Changing a nanobody one residue at a time against a CheW-like protein

The target was a CheW-like domain-containing protein from Pseudomonadota.

Target sequence: MTSLLAFRLDEWRCALPLMTVERSYRAVAITPLPGAPAKIMGIVNVHGVVHPVIDLRHCFGLPTRPLSPADHLIIGRTWRRSVALVVNSVEGVFDCAQADIAAAETILPDMEYVSGILRLKDGMVLIHDLDRFLSLDEETLLDQALET

Starting nanobody, numbered sequentially along the chain: QVQLQESGGGTVQPGGSLKLSCSAAPERTLSVVSMGWFRQAPGQEREFVAGIQMATGSAYYADSVKGRFTISRDNAMNAVYLQMNSVKAEDTAVYYCAALAARPVRGGREIDRYWGQGTQVTVSS

Modelled complex:
Amino acid sequence: MTSLLAFRLDEWRCALPLMTVERSYRAVAITPLPGAPAKIMGIVNVHGVVHPVIDLRHCFGLPTRPLSPADHLIIGRTWRRSVALVVNSVEGVFDCAQADIAAAETILPDMEYVSGILRLKDGMVLIHDLDRFLSLDEETLLDQALET
Amino acid sequence: QVQLQESGGGTVQPGGSLKLSCSAAPERTLSVVSMGWFRQAPGQEREFVAGIQMATGSAYYADSVKGRFTISRDNAMNAVYLQMNSVKAEDTAVYYCAALAARPVRGGREIDRYWGQGTQVTVSS
């Protein structure tokens, strides 16, 4: 068994492993971060802690769009740092059997940020792996941008 | 806010057993969704150990502890227990209880993770 936090990105049903989730809340203004990798929308400051914001739409080659006040942020932990994701909504926590999760690369080529796919009776859930979003070079650019 | 109280840490021999306990005291507006344990050895990053969904009792484990550790819950007490069996030297760490709690808001839920102060587990011969 594993536990997941469900969220929406447009019509896509998505999830994160619950153990990586630190916080979620309604979106706030994002501060631009000059010099950051293109997939970084900027930063948010939450109780004195700065979180770089990953542009999921950029990562998946989707059309960009402005932040909406109805959007949500999910703060999650990677191997290196905490990061924020902008999502349309956070839908709740659910469990699934590990055996029901298919490896993403066998079903959806070019979905390098998705580690697994869960098939449900009414559709498919894309399970994201936060550790895959930033390359080592991108981590370095981000470190440099955060220091200035 | 969720207050977490941990107990049960100590010294154990390799191959031995130890049981950790944690109780949660959430504010009235919060529902505890999941509780579990993370651990941190000296010079290492904090890592997930085990968790349990409080509503269903579904348990999930890091690969490194599967088959050796068992997490259980007591909903009446808002408590979780980690039974550590067949312990190894690499299990030596500070073990932190963690709770993920939710508050309903318009358009969804706000979620926060809360941490205990930690309890030392030492596996030594």

All the structures here are computer models, and the binding outcomes are predictions drawn from them rather than measurements.

The T56→P variant, changed in the binder's CDR2, was predicted to bind far less strongly than the starting design. T56 had made a hydrogen bond to the target's D95, and with proline there the complex could not be modelled with confidence. Proline has no hydroxyl or backbone NH to donate and also restricts a loop's shape, so either effect could have been responsible.

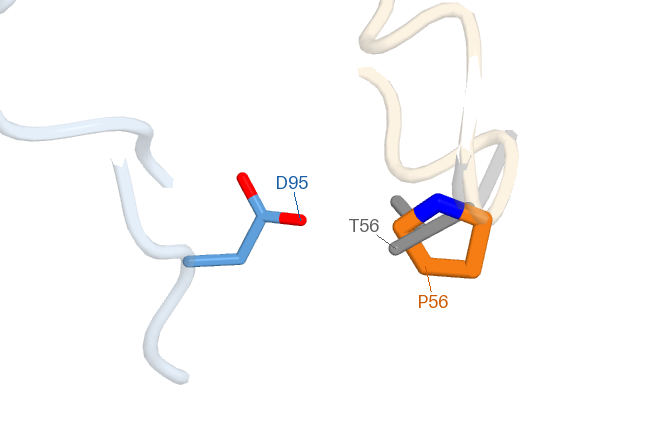
T56→P beside the target's D95, with the variant laid onto the earlier pose, the old side chain in gray, the new one in orange and target residues in blue. The close-ups each come from a single predicted structure, whose polar contacts are dashed; the text follows the consensus of the predictions, so the two can differ.

The binder bearing Q53→H, also in CDR2, was expected to engage the target much less tightly than the starting design. Glutamine had only grazed the target's S3, V93, F94 and D95, while histidine packed against D95. The added contact does not explain the loss, though a rigid ring may have been an awkward fit there.

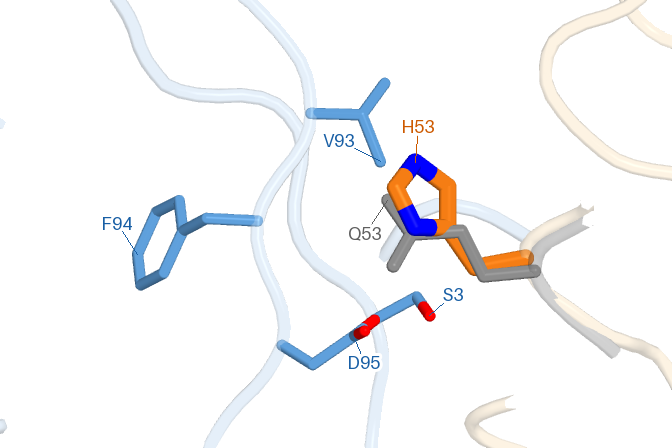
Q53→H with the target's S3, V93, F94 and D95.

For Y60→T, further along CDR2, the prediction was a loss of affinity. The tyrosine had rested against the target's S3, whereas threonine only brushed M1, T2 and S3. Both side chains carry a hydroxyl, so the missing ingredient was probably the reach and broad face of the aromatic ring.

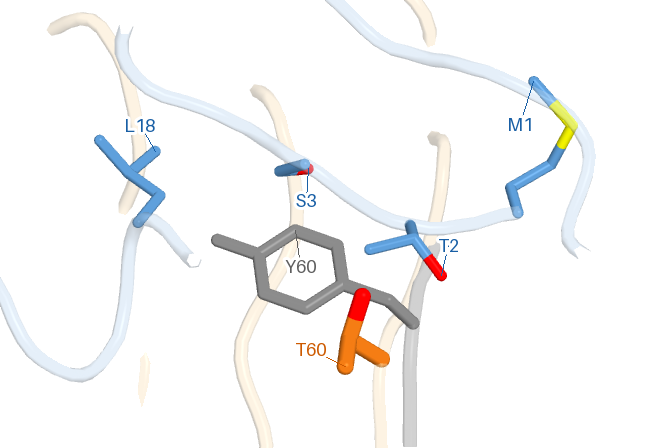
Y60→T with the target's M1, T2, S3 and L18.

In CDR3, the R113→G variant was predicted to bind much more weakly. The arginine had hydrogen-bonded to the backbone of the target's L18 and V21, packed against E22 and paired with E22 backbone to backbone. The glycine version had no reliable placement on the target. Removing the side chain presumably took away an anchor, and may have loosened the loop too.

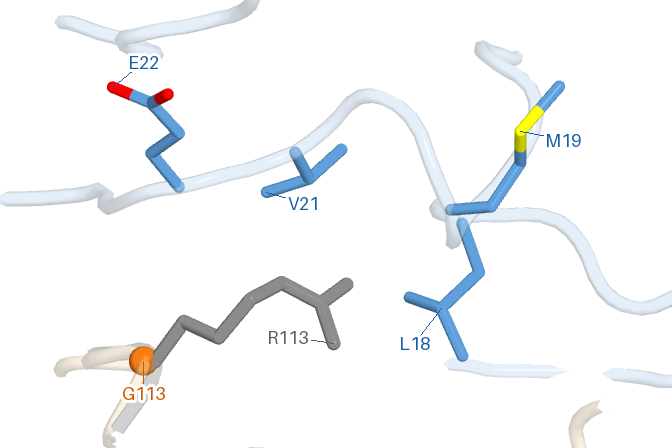
R113→G laid onto the earlier pose, with the target's L18, M19, V21 and E22.

With Q53→A in CDR2, the binder was modelled as holding the target far less tightly than the starting design, which was still the best design so far. Glutamine's light touch on the target's S3 and V93 through D95 had looked dispensable, yet alanine left the binding pose uncertain. A methyl group may have been too little to fill the space or support the nearby polar contacts.

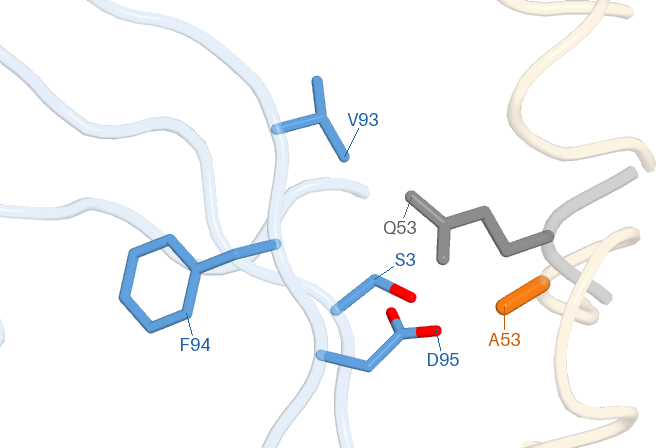
Q53→A with the target's S3, V93, F94 and D95.

The CDR3 change D112→N came with a large predicted drop in affinity. Aspartate had packed against the target's R23 and formed a salt bridge with it. Asparagine kept the packing and made a neutral hydrogen bond instead. Elsewhere, the binder's Y60 gained contact with the target's M19, and its V33 lost contact with V93. Since the binder's contacts changed in several places, the drop cannot be pinned on the missing charge alone.

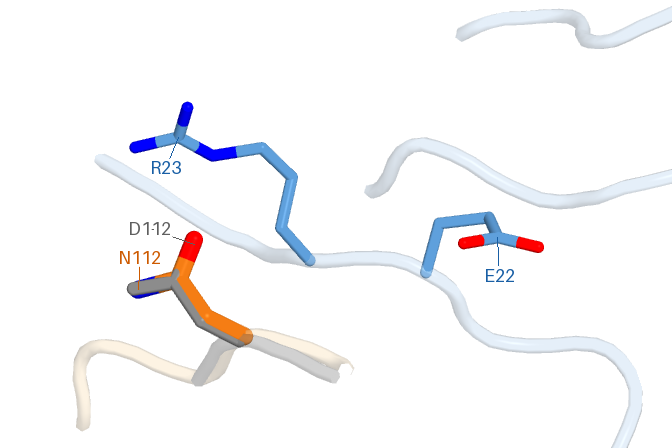
D112→N with the target's E22 and R23.

The S58→R variant, in CDR2, was expected to bind far less strongly. Serine had sat against the target's D95 and hydrogen-bonded to it, and the arginine version produced no trustworthy pose. A positive charge beside an aspartate sounds attractive, but a spot that suited a small hydroxyl probably lacked room for such a long side chain.

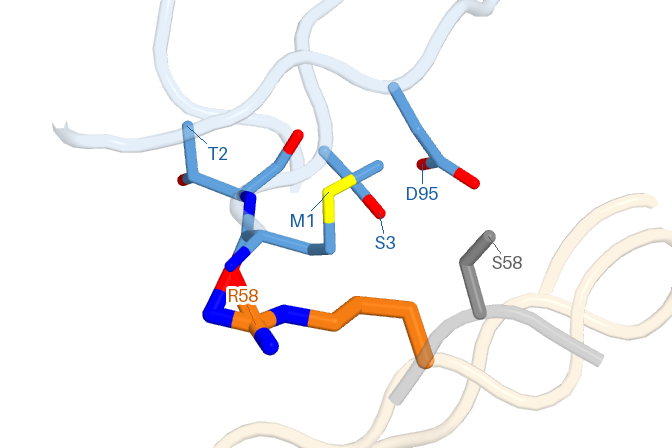
S58→R with the target's M1, T2, S3 and D95.

The binder carrying Q53→N in CDR2 was predicted to engage the target more tightly than the starting design. Where glutamine had skimmed the surface, asparagine packed against the target's D95 and hydrogen-bonded to it. Being one methylene shorter seems to have put the amide in the right place, offering a bond that alanine could not make without the bulk of histidine's ring. This became the best design so far, and N53 was carried forward.

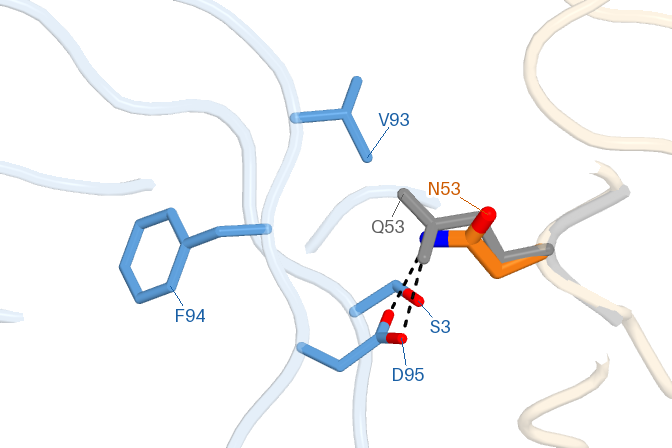
Q53→N with the target's S3, V93, F94 and D95.

For S34→H in CDR1, the forecast was a steep loss of affinity relative to the N53 design. Serine had made only faint contact with the target's L18, while histidine pressed against both L18 and S3. The contacts alone do not account for the result. One possibility is that the ring crowded a space that needed to stay open.

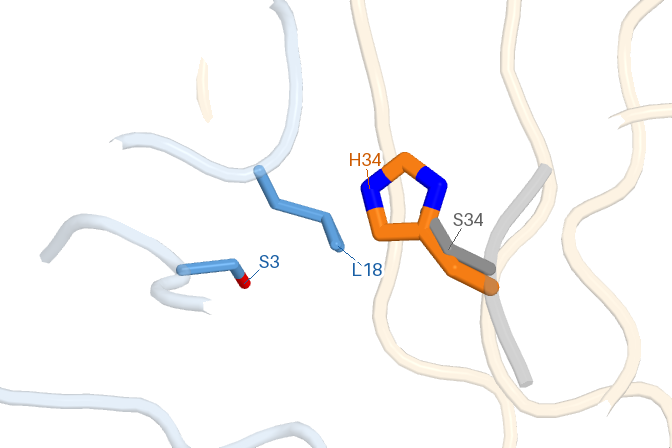
S34→H with the target's S3 and L18.

The I111→S variant, in CDR3, was predicted to bind much less strongly. I111 had paired backbone to backbone with S24, in a strand of the target. In the variant the binder shifted, and serine hydrogen-bonded to the target's E22 and R77 and packed against R77. A salt bridge between the binder's framework residue E45 and R77 was also lost. Isoleucine favors an extended backbone and supplies hydrophobic bulk, and both may have helped hold the loop in register.

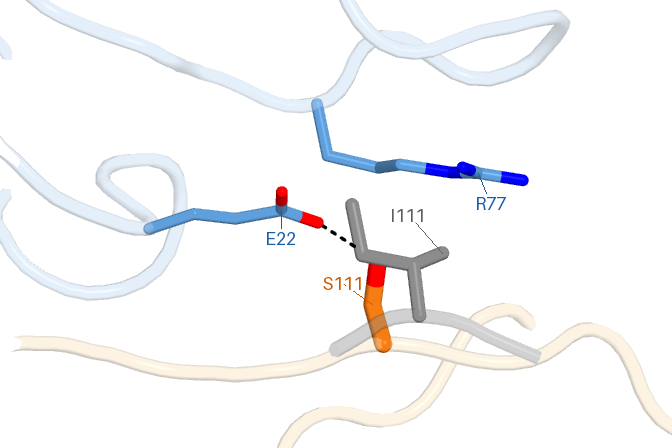
I111→S with the target's E22 and R77, and the old binder laid onto the new pose.

With R109→I in CDR3, the binder was expected to grip the target more tightly than the best design so far. In that design, the arginine lay only loosely against the target's S24, E91 and G92. Isoleucine packed against V90 and G92 and formed a backbone hydrogen bond with V90. Next door, the binder's E110 gained hydrogen bonds to the target's H72 and the backbone of R26, along with packing against H72. A branched hydrophobic residue apparently settled this stretch of loop against the target's strands. I109 was kept alongside N53.

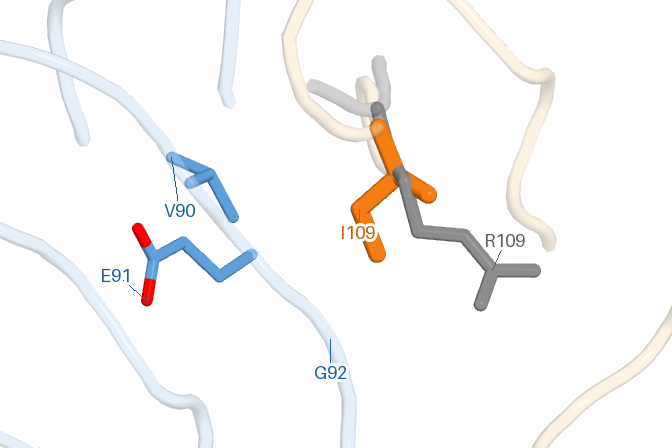
R109→I with the target's V90, E91 and G92.

The CDR3 change R113→S brought a large predicted loss of affinity against the new best design. Arginine's bonds to the backbone of the target's L18 and V21, and its contacts with E22, gave way to a complex with no dependable pose. Serine is less flexible than glycine yet failed similarly, which suggests that the position needed arginine's reach and hydrogen-bond donors.

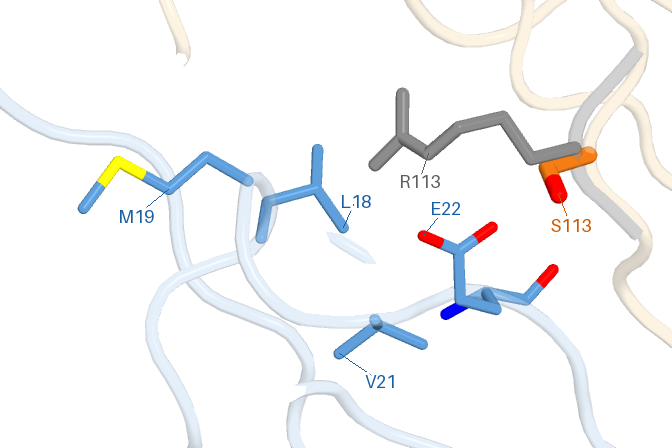
R113→S laid onto the earlier pose, with the target's L18, M19, V21 and E22.

The I109→A variant, also in CDR3, was predicted to bind less strongly than the best design so far. Alanine gave up the packing on the target's V90 and G92 and the backbone bond to V90, leaving just a glancing contact with S24. The binder's E110 also lost its hold on R26 and H72. This suggests that isoleucine had contributed through its own shape and bulk, beyond simply removing arginine's charge.

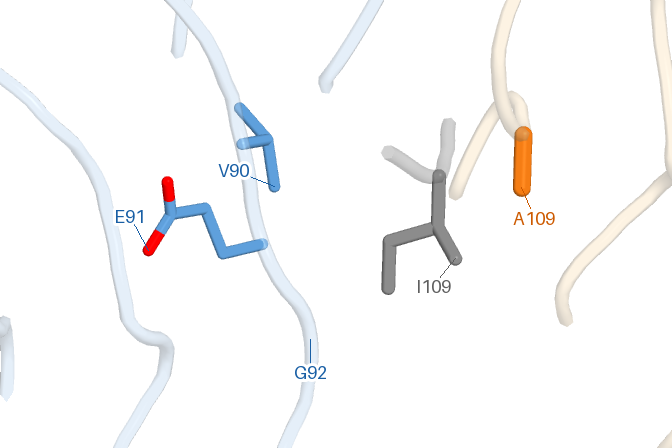
I109→A with the target's V90, E91 and G92.

The binder bearing L100→W in CDR3 was modelled as engaging the target more tightly than the best design so far. Leucine had packed against the target's L18. Tryptophan covered both L18 and M19 and hydrogen-bonded to the backbone of L18 and V21. The binder's R113 gained a salt bridge with E22, although its I111 lost packing against V21, R23 and S24. A broad ring bearing an NH probably suited this mix of greasy side chains and exposed backbone. W100 joined N53 and I109 in the best design so far.

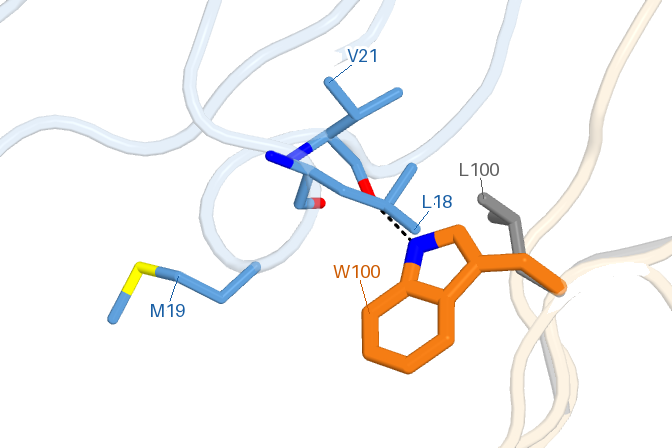
L100→W with the target's L18, M19 and V21.

For V33→I in CDR1, the prediction was little change in affinity. By this stage the valine was only just in touch with the target's V93, and the slightly longer isoleucine packed against it. That small hydrophobic contact seemed to add little, and V33 stayed.

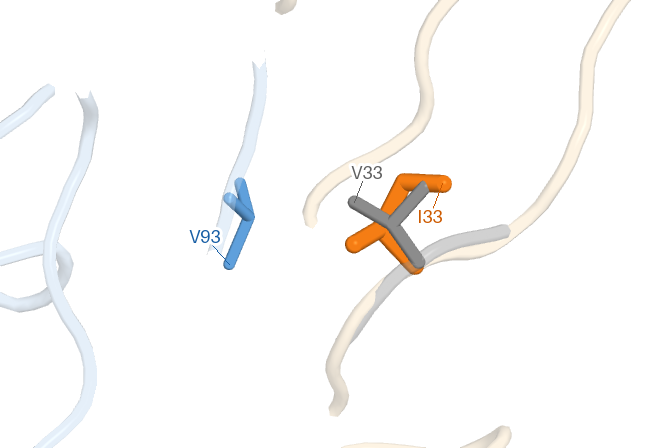
V33→I with the target's V93.

The Y60→W variant, in CDR2, was expected to bind about as strongly as the best design so far. Tryptophan extended tyrosine's packing on the target's S3 to include T2 and L18, but the binder's S58 lost its hydrogen bond to D95. The gain and loss may have cancelled. Taken with the threonine result, this suggested that the position favored an aromatic ring, with no clear reward for a larger one. Y60 was retained.

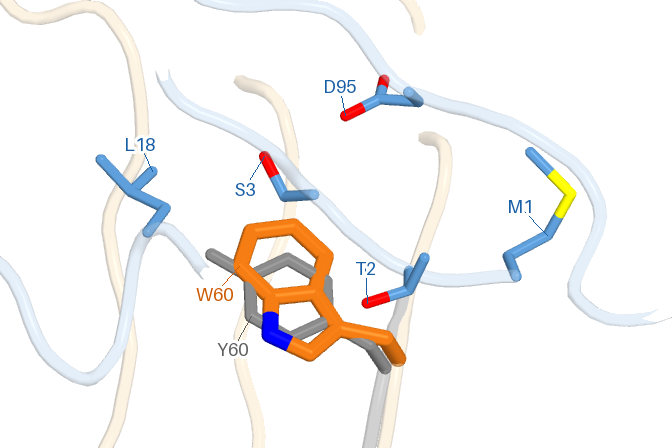
Y60→W with the target's M1, T2, S3, L18 and D95.

With D112→Q in CDR3, the binder was predicted to hold the target about as tightly as the best design so far. Glutamine replaced the salt bridge to the target's R23 with packing against the same residue, so the negative charge appeared dispensable here. Asparagine had fared much worse, but in the starting design, and the contacts cannot tell whether side-chain length or the intervening changes made the difference. D112 remained.

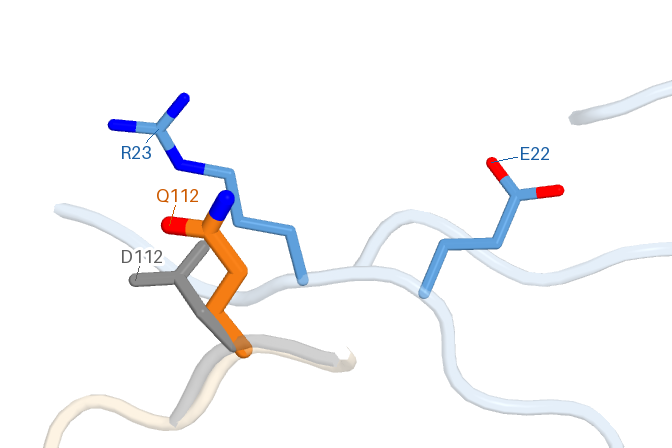
D112→Q with the target's E22 and R23.

The CDR3 change W100→I was predicted to cost affinity. Isoleucine still packed against the target's L18, but lost M19 and the hydrogen bonds to the backbone of L18 and V21. The binder's I111 regained packing on V21 and R23, while its R113 bonded to the L18 backbone and lost the salt bridge with E22. The pattern resembled the one with leucine, supporting the idea that tryptophan's size and polar NH offered more than hydrophobicity alone. W100 stayed.

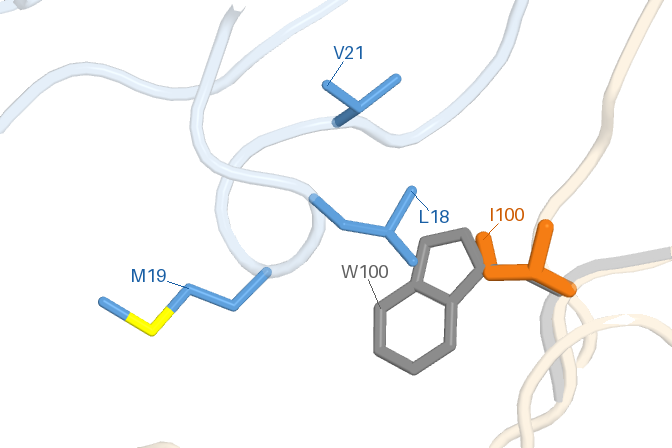
W100→I with the target's L18, M19 and V21.

The best design overall combined Q53→N, R109→I and L100→W. It was predicted to bind far more strongly than the starting nanobody, and its interface was modelled with confidence.

Final sequence: QVQLQESGGGTVQPGGSLKLSCSAAPERTLSVVSMGWFRQAPGQEREFVAGINMATGSAYYADSVKGRFTISRDNAMNAVYLQMNSVKAEDTAVYYCAAWAARPVRGGIEIDRYWGQGTQVTVSS

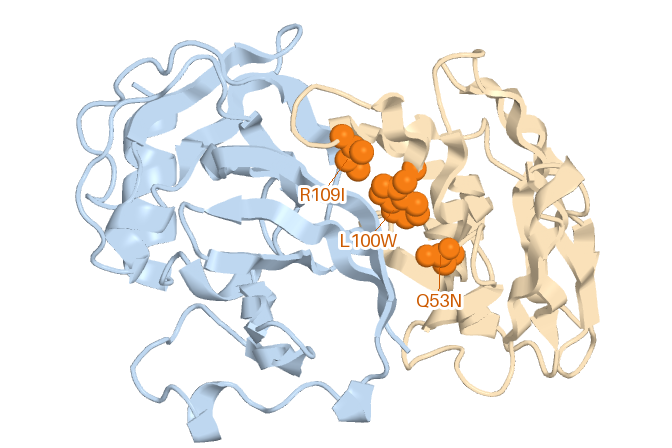
The whole final complex, with the target in pale blue, the binder in pale orange and the side chains that differ from the start as orange spheres.

Against this target, the predictions favor compact hydrogen-bond donors around its D95, supplied by the binder's N53, T56 and S58, and an aromatic residue at binder position 60 against its S3. At the target's L18 and M19, they favor tryptophan at binder position 100, which can both pack and bond to backbone. The binder's framework adds F48 against M19 and E45 paired with R77.

Along the target's strands, the predictions favor branched hydrophobic residues in CDR3, with the binder's I109 against V90 and G92, and its I111 against L5 and paired with the backbone of S24. Between them, the binder's E110 reaches Y25, R26 and H72. They also favor keeping arginine at binder position 113 beside the target's E22. There is some latitude at 112, where aspartate or glutamine served against R23, and at 33, where valine or isoleucine did.

The changes the predictions argue against are small side chains at binder positions 60, 109, 111 and 113, and a purely aliphatic one at 100. They also disfavor proline at 56, arginine at 58, histidine at 34, histidine or alanine at 53, and asparagine at 112, at least in the starting design. Extra contact alone was a poor guide, and the changes that improved predicted binding each paired closer packing with new hydrogen bonds.